The target was a beta-lactamase hydrolase-like protein phosphatase-like domain-containing protein from Oceanospirillales, possibly just one domain of it.

Target sequence: MQIHKLSDQLSVSPQIALDDISKLSALGFKSVICNRPDKESDDQPAMQDIEQAVIAAGLIWQHQPVVSGNINDQDVEDFAQLLAKLPQPVFAFCRTGTRCSILWALSQANKMSVDDILNTTANAGYNLNDQQARLESLAK

Starting nanobody, numbered sequentially along the chain: QVQLVESGGGLVQAGGSLRLSCAASGFPSFDLDFYWYRQAPGKEREWVAAIDLYAGITEYADSVKGRFTISRDNAKNTVYLQMNSLKPEDTAVYYCYVYWYEKYWGQGTQVTVSA

Folding the sequences together gives this model.
């Protein structure tokens, strides 16, 4: 299980396995966001099984599916609202953690410098340099 | 309008190499997650490799790790699967796959590895 911390409030991860979900509570997480559409790939764990395991672990579950290649402004705004309202710290996952990291990065554009955002995601293992122009646009 | 077209399959002896290509067209962006799947005769389709085009993260099934490499050329809107050290067990039809609100499959390309 790989956990990549972006802030005190949010860590991101690749697709989580059913067997690893019970460990999230012991690590101090309170909420889980899934940014991966159900049935995106044939070998993906069923979303219903993941949801049931998260709830059984005592965590708040939220599904916000985001499609690769179309991470739009509404997706970013919705993700920011979830981060503001969900019990923290939050654990977010998709297939690789990249969609979650992009959503976080874009949601921070009015709060952090673009360089700090990109350094934070790079230190967590996510090279998001192709998002620089979009981040700069949102910081205005 | 969306189209995925695989090429590069063929007959090869065990230990040989092949490079598969998947040409993508009709998508509004090529910042997509691309997957390779394969289906051997009488078996269910199985995942082989995937690429995360935003961050360039690649993933592989255990059966091909270290032998296969997924890559892309954005200028050509093409994703590749380099297959090295091929085994008879790699014999299958190989499919390129994208999820874009729905599942999109290519027609497949046959790879046959003889002993």

All structures and binding effects here were computational predictions, not experimental measurements.

The Y35L variant's predicted affinity stayed about level with the starting design, which remained the parent. In CDR1, Tyr35 had hydrogen-bonded to the target's Glu40 and Arg95 and lain against Ser41. Leucine only grazed Ser41, and the binder's Ile51 also lost its backbone hydrogen bond to Arg95. These bonds apparently added little net benefit.

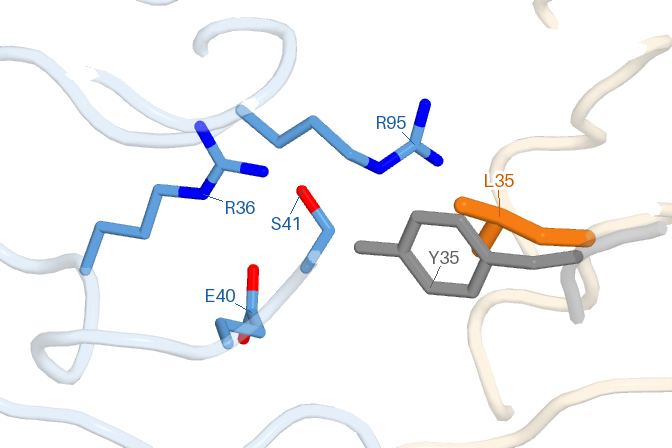
Y35L near the target's Glu40, Ser41 and Arg95, with the old side chain gray, the new one orange and target residues blue. Throughout, dashed lines are the polar contacts of just the one model drawn; some don't hold up in repeat predictions, and the text doesn't count them.

S29G/Y35F/A50Y was built from the parent and was predicted to be the weaker binder. Gly29 lost a faint contact, and Phe35 kept the packing without the hydrogen bonds. In CDR2, Tyr50 pressed against the target's Arg95 and Thr96, while the binder's Asp33 lost its salt bridge to Arg95. Crowding of that arginine was a plausible cause, though no change was isolated.

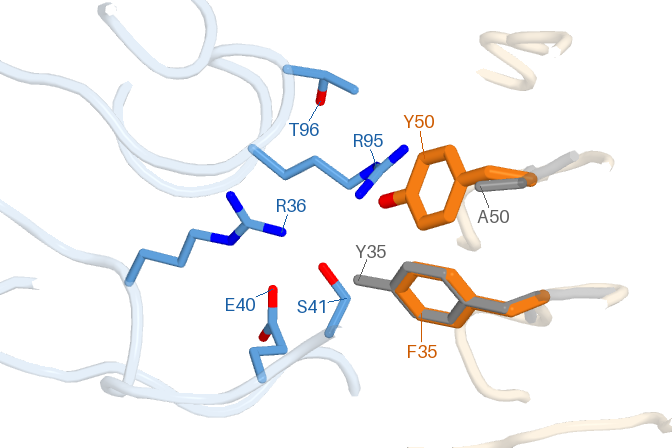
Y35F and A50Y near the target's Glu40, Ser41, Arg95 and Thr96.

The affinity computed for Y97I trailed the parent's by a wide margin. Tyr97, in CDR3, had hydrogen-bonded to the backbone of the target's Glu40, and with isoleucine the complex could not be modelled reliably. The tyrosine's reach and hydroxyl probably anchored this loop, and a short, branched side chain offered neither.

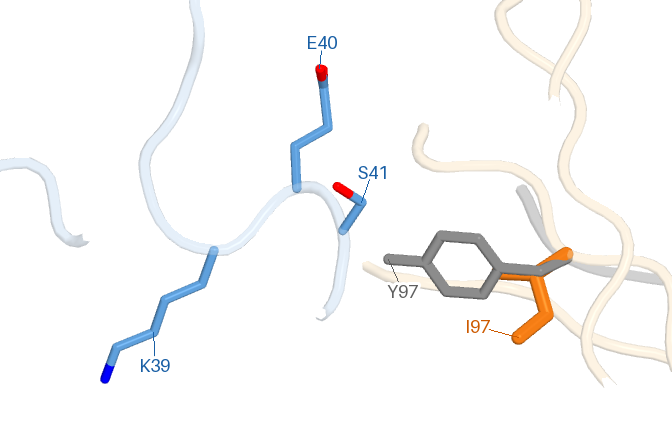
Y97I beside the target's Lys39, Glu40 and Ser41.

Changing the binder by A50E brought a large predicted impairment. Where alanine had only brushed the target's Arg95, glutamate formed a salt bridge, but the binder's Glu59 lost its own bridge to that arginine and Ile51 its backbone hydrogen bond. The new acid seemed to displace existing partners at an already well-served charge.

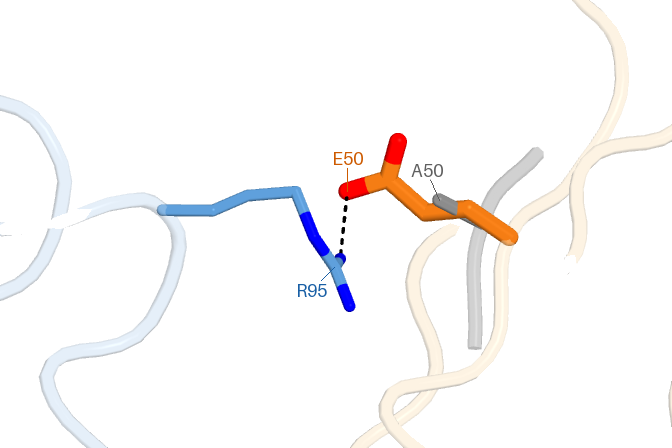
A50E beside the target's Arg95.

D33N/I57G/Y97H was evaluated next, and the prediction was strongly unfavorable, with no dependable docked arrangement. The changes removed the charge with which Asp33 had bridged the target's Arg95 and Arg99, the Ile57 side chain that had rested on Thr96 and Tyr126, and the Tyr97 hydroxyl. Any of these could have mattered.

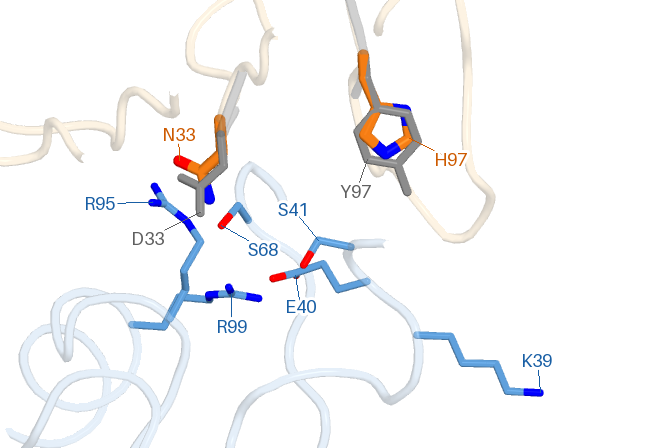
D33N and Y97H, laid onto the parent's pose, near the target's Glu40, Ser68, Arg95 and Arg99.

The D52A variant's affinity probably sank far below the parent's. Asp52, in CDR2, had hydrogen-bonded to and packed against the target's Thr96 and Thr98, whereas alanine made no lasting contact. Backbone hydrogen bonds from the binder's Asp31 and Ile51 disappeared too. A methyl group appeared to leave this spot underfilled.

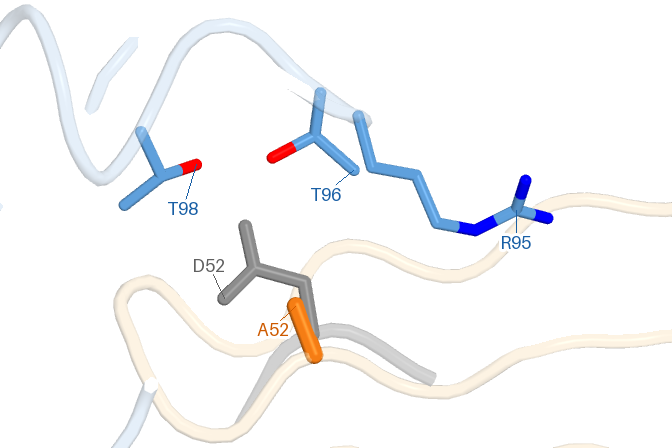
D52A near the target's Arg95, Thr96 and Thr98.

S29H/L32V/A55Q, also made from the starting design, was a much weaker binder in the model. His29 and Val32 lost marginal CDR1 contacts. Gln55 reached the target's Thr98, Tyr126 and Asn127, hydrogen-bonding to the Asn127 backbone, but the binder's Asp33 let go of Arg99 and Asp52 lost its bond to Thr98. The peripheral gains may have come at the expense of more central interactions.

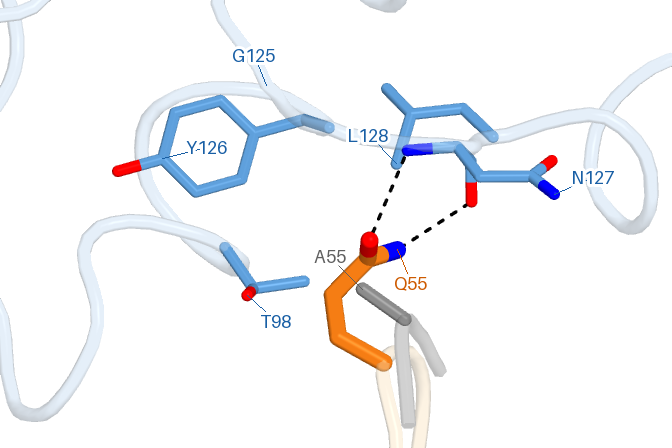
A55Q near the target's Thr98, Tyr126 and Asn127.

The predicted affinity conferred by D52L exceeded the parent's, and this variant became the new parent. Leucine gave up the threonine hydrogen bonds and packed against the target's Arg95. The binder's Tyr54 gained contacts with Ser68 and Gly69, and framework Arg45 paired with the target's Asp42, although Asp33 lost its bridge to Arg95. The Gly69 and Asp42 contacts had also appeared with Ala52, so leucine's own nonpolar packing was the likelier reason for the gain.

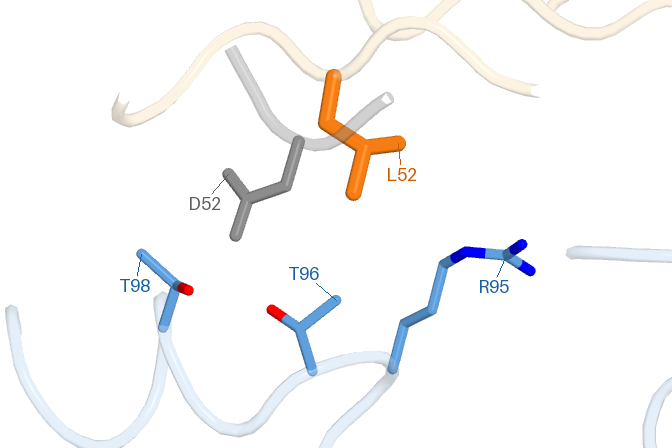
D52L near the target's Arg95, Thr96 and Thr98.

With A55T/Y101G/K103R, what followed was a severe predicted impairment, and the binder could not be placed with confidence. In the parent, the Ala55 backbone had hydrogen-bonded to the target's Asp130. In CDR3, Tyr101 had engaged Val67 and Asn70, and Lys103 had lain against Lys39 while pairing with Asp42. This trial alone could not apportion the damage.

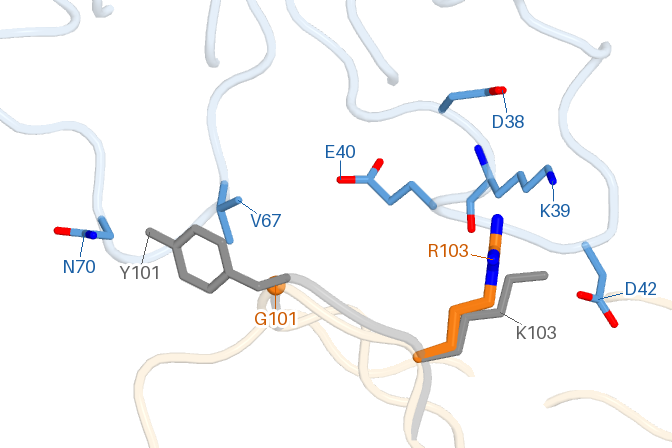
K103R and Y101G, laid onto the parent's pose, near the target's Lys39, Asp42, Val67 and Asn70.

For L32V/W100Y/Y101G, the computed verdict was unfavorable. Position 32 had no stable contact before or after. Tyr100 kept the tryptophan's packing on the target's Val67 and Asn70 but not Gly69, while Gly101 lost the Asn70 hydrogen bond and scarcely reached Val67. Removing the ring at 101 looked the likeliest cost, since it stripped cover from the hydrophobic valine.

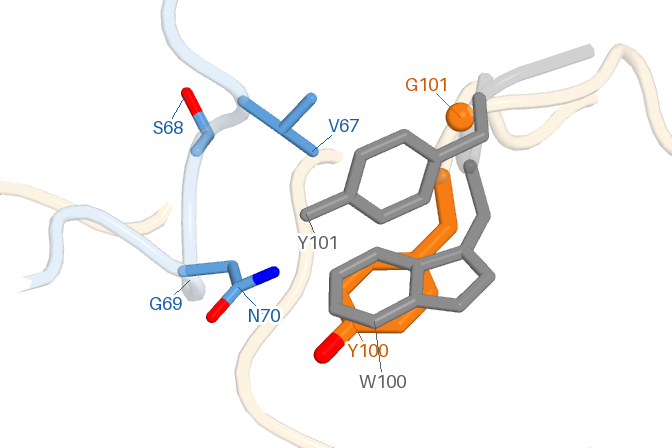
W100Y and Y101G beside the target's Val67, Gly69 and Asn70.

The K103R variant's predicted affinity fell far below the parent's, leaving no trustworthy model of the complex. Arginine kept the charge that had paired lysine with the target's Asp42, so the contacts did not explain this, though its broader head may have fitted poorly. This change alone could have accounted for the collapse of A55T/Y101G/K103R.

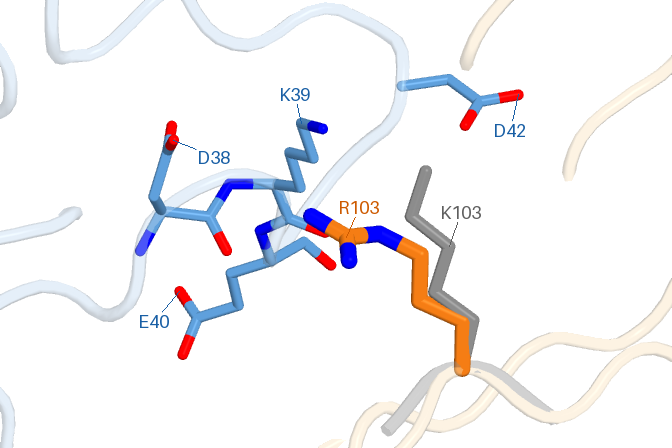
K103R, laid onto the parent's pose, near the target's Lys39, Glu40 and Asp42.

L52D/Y54V/W100Y was built from the Leu52 parent, was predicted to be the stronger binder, and replaced it. The restored Asp52 again hydrogen-bonded to the target's Thr96 and Thr98. Val54 traded the tyrosine's broad footprint, which included Ser68, Gly69 and Arg99, for compact hydrophobic packing on Ile102 and Leu128. Tyr100 touched Val67, Gly69 and Asn70 as tryptophan had. Because Asp52 had been the weaker choice in the original setting, the gain presumably involved Val54, Tyr100 or their interplay with it.

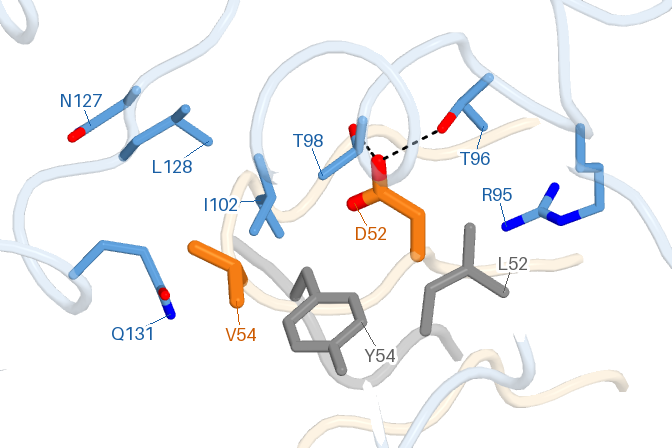
Y54V and L52D near the target's Thr96, Thr98, Ile102 and Leu128.

The affinity modelled for F34V roughly equalled that of the parent, which was kept. Neither side chain at this CDR1 position held a contact with the target. Nearby, the binder's Ser29 gained hydrogen bonds to the target's Gly69, while Asp33 lost one to Ser68 and Tyr35 one to Arg95, shifts that seemed to cancel.

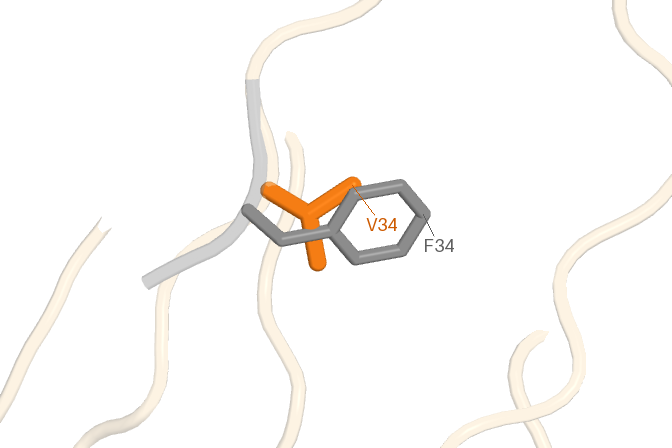
F34V, with no target residue close enough to be drawn.

Introducing A50P/D52E/Y100P led to a large predicted loss of binding and no credible pose. Glutamate lengthened the side chain that had fitted the target's Thr96 and Thr98, and Pro100 removed a ring from Val67 and Asn70. Either proline could also have distorted the binder's backbone, so the causes could not be separated.

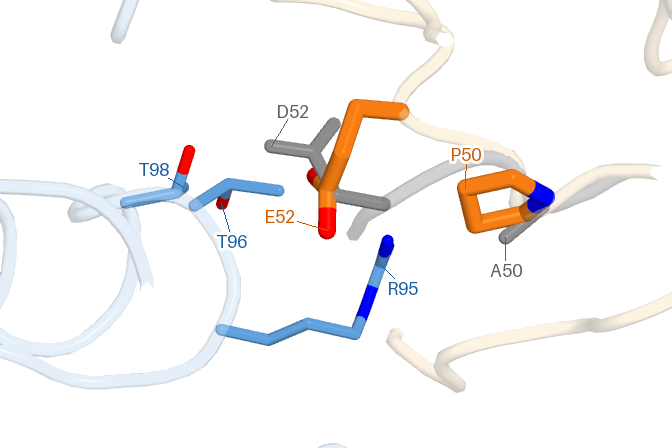
D52E and A50P, laid onto the parent's pose, near the target's Arg95, Thr96 and Thr98.

D33Q/A50Q/K103N was assessed as strongly unfavorable for predicted binding, and its placement was uncertain. Gln33 could not replace the aspartate's salt bridges to the target's Arg95 and Arg99, nor Asn103 the lysine's bridge to Asp42, and Gln50 added bulk beside Arg95. Lost charge pairing and crowding were both reasonable suspects.

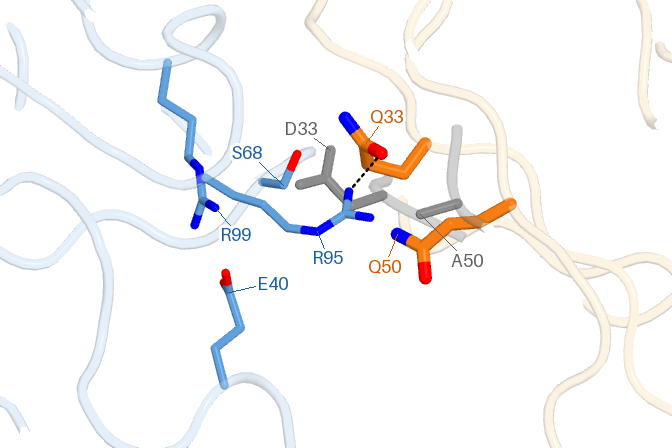
D33Q and A50Q near the target's Ser68, Arg95 and Arg99.

The A50N/D52R/L53I variant's affinity probably dropped far below the parent's, again without a convincing complex. Arg52 replaced the threonine-binding aspartate with a long cation near the target's Arg95, inviting repulsion. Asn50 enlarged another neighbor of that arginine, and Ile53 reshaped a side chain that had packed on Ser68, Thr98, Arg99 and Ile102. None was tested alone.

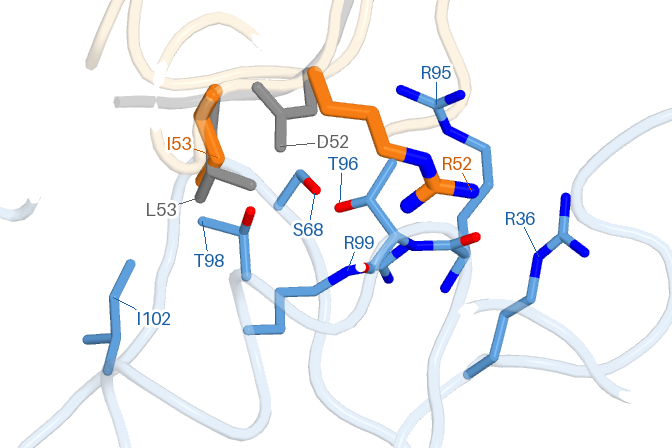
D52R and L53I, laid onto the parent's pose, near the target's Arg95, Thr98, Arg99 and Ile102.

L53G/A55T/Y101F came out as a stronger predicted binder than its parent and was adopted. Gly53 surrendered the leucine's packing, but Thr55 added a hydrogen bond to the target's Thr98 and a contact with Tyr126. Phe101 covered Val67 and Asn70 without the former hydrogen bond. The binder's Leu32 and Asp33 backbone now engaged Ser68, perhaps because glycine made room, while Ser29 and Asp31 released Gly69. The credit belonged to the combination.

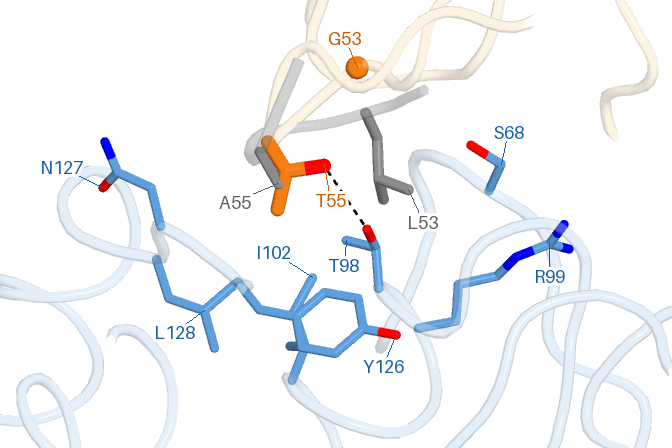
A55T and L53G near the target's Ser68, Thr98, Ile102 and Tyr126.

This was the best design of the run, with a confidently modelled interface and predicted binding far better than the start. It carried L53G/Y54V/A55T/W100Y/Y101F, with position 52 back at aspartate.

Final sequence: QVQLVESGGGLVQAGGSLRLSCAASGFPSFDLDFYWYRQAPGKEREWVAAIDGVTGITEYADSVKGRFTISRDNAKNTVYLQMNSLKPEDTAVYYCYVYYFEKYWGQGTQVTVSA

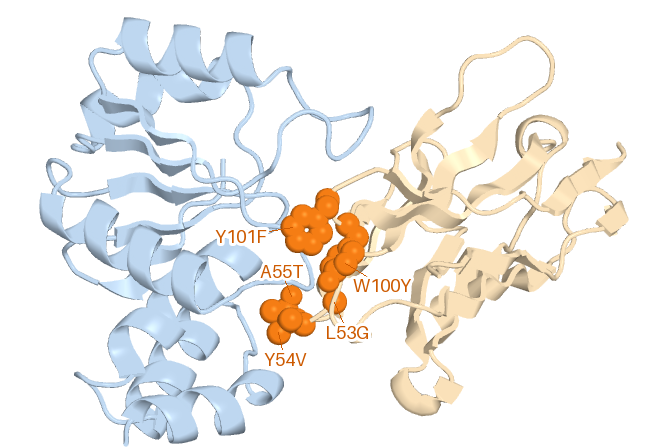
The whole final complex, with the target pale blue, the binder pale orange and side chains that differ from the start as orange spheres.

The predictions favored meeting the target's Arg95 and Arg99 with well-placed acids: the binder's Asp33 bridged both, and Glu59 and Asp52 joined it at Arg95. Position 50 was best left as alanine, since every larger replacement appeared in a weaker design. Position 52 accepted aspartate or leucine, depending on context, but not alanine. Along the target's Thr96, Thr98, Ile102 and Tyr126, the preferred set was compact, with Gly53 beside a hydrogen-bonding Thr55 and nonpolar Val54 and Ile57, although these were never tested singly.

In CDR3, the predictions favored aromatic rings at 100 and 101 over the target's Val67 and Asn70, with no apparent need for a hydroxyl at 101. The target's acidic Glu40 to Asp43 loop was held by the binder's Tyr97, Tyr99 and Tyr35 and by framework Tyr37, Arg45 and Trp47. Tyr97 and Lys103 were worth preserving, even though the lysine's salt bridge was absent from the final model, whereas positions 34 and 35 tolerated smaller hydrophobic residues. The changes to avoid were extra bulk or charge crowding Arg95, neutralizing Asp33, and glycine or proline in place of the CDR3 rings, the last two judged only from combined changes.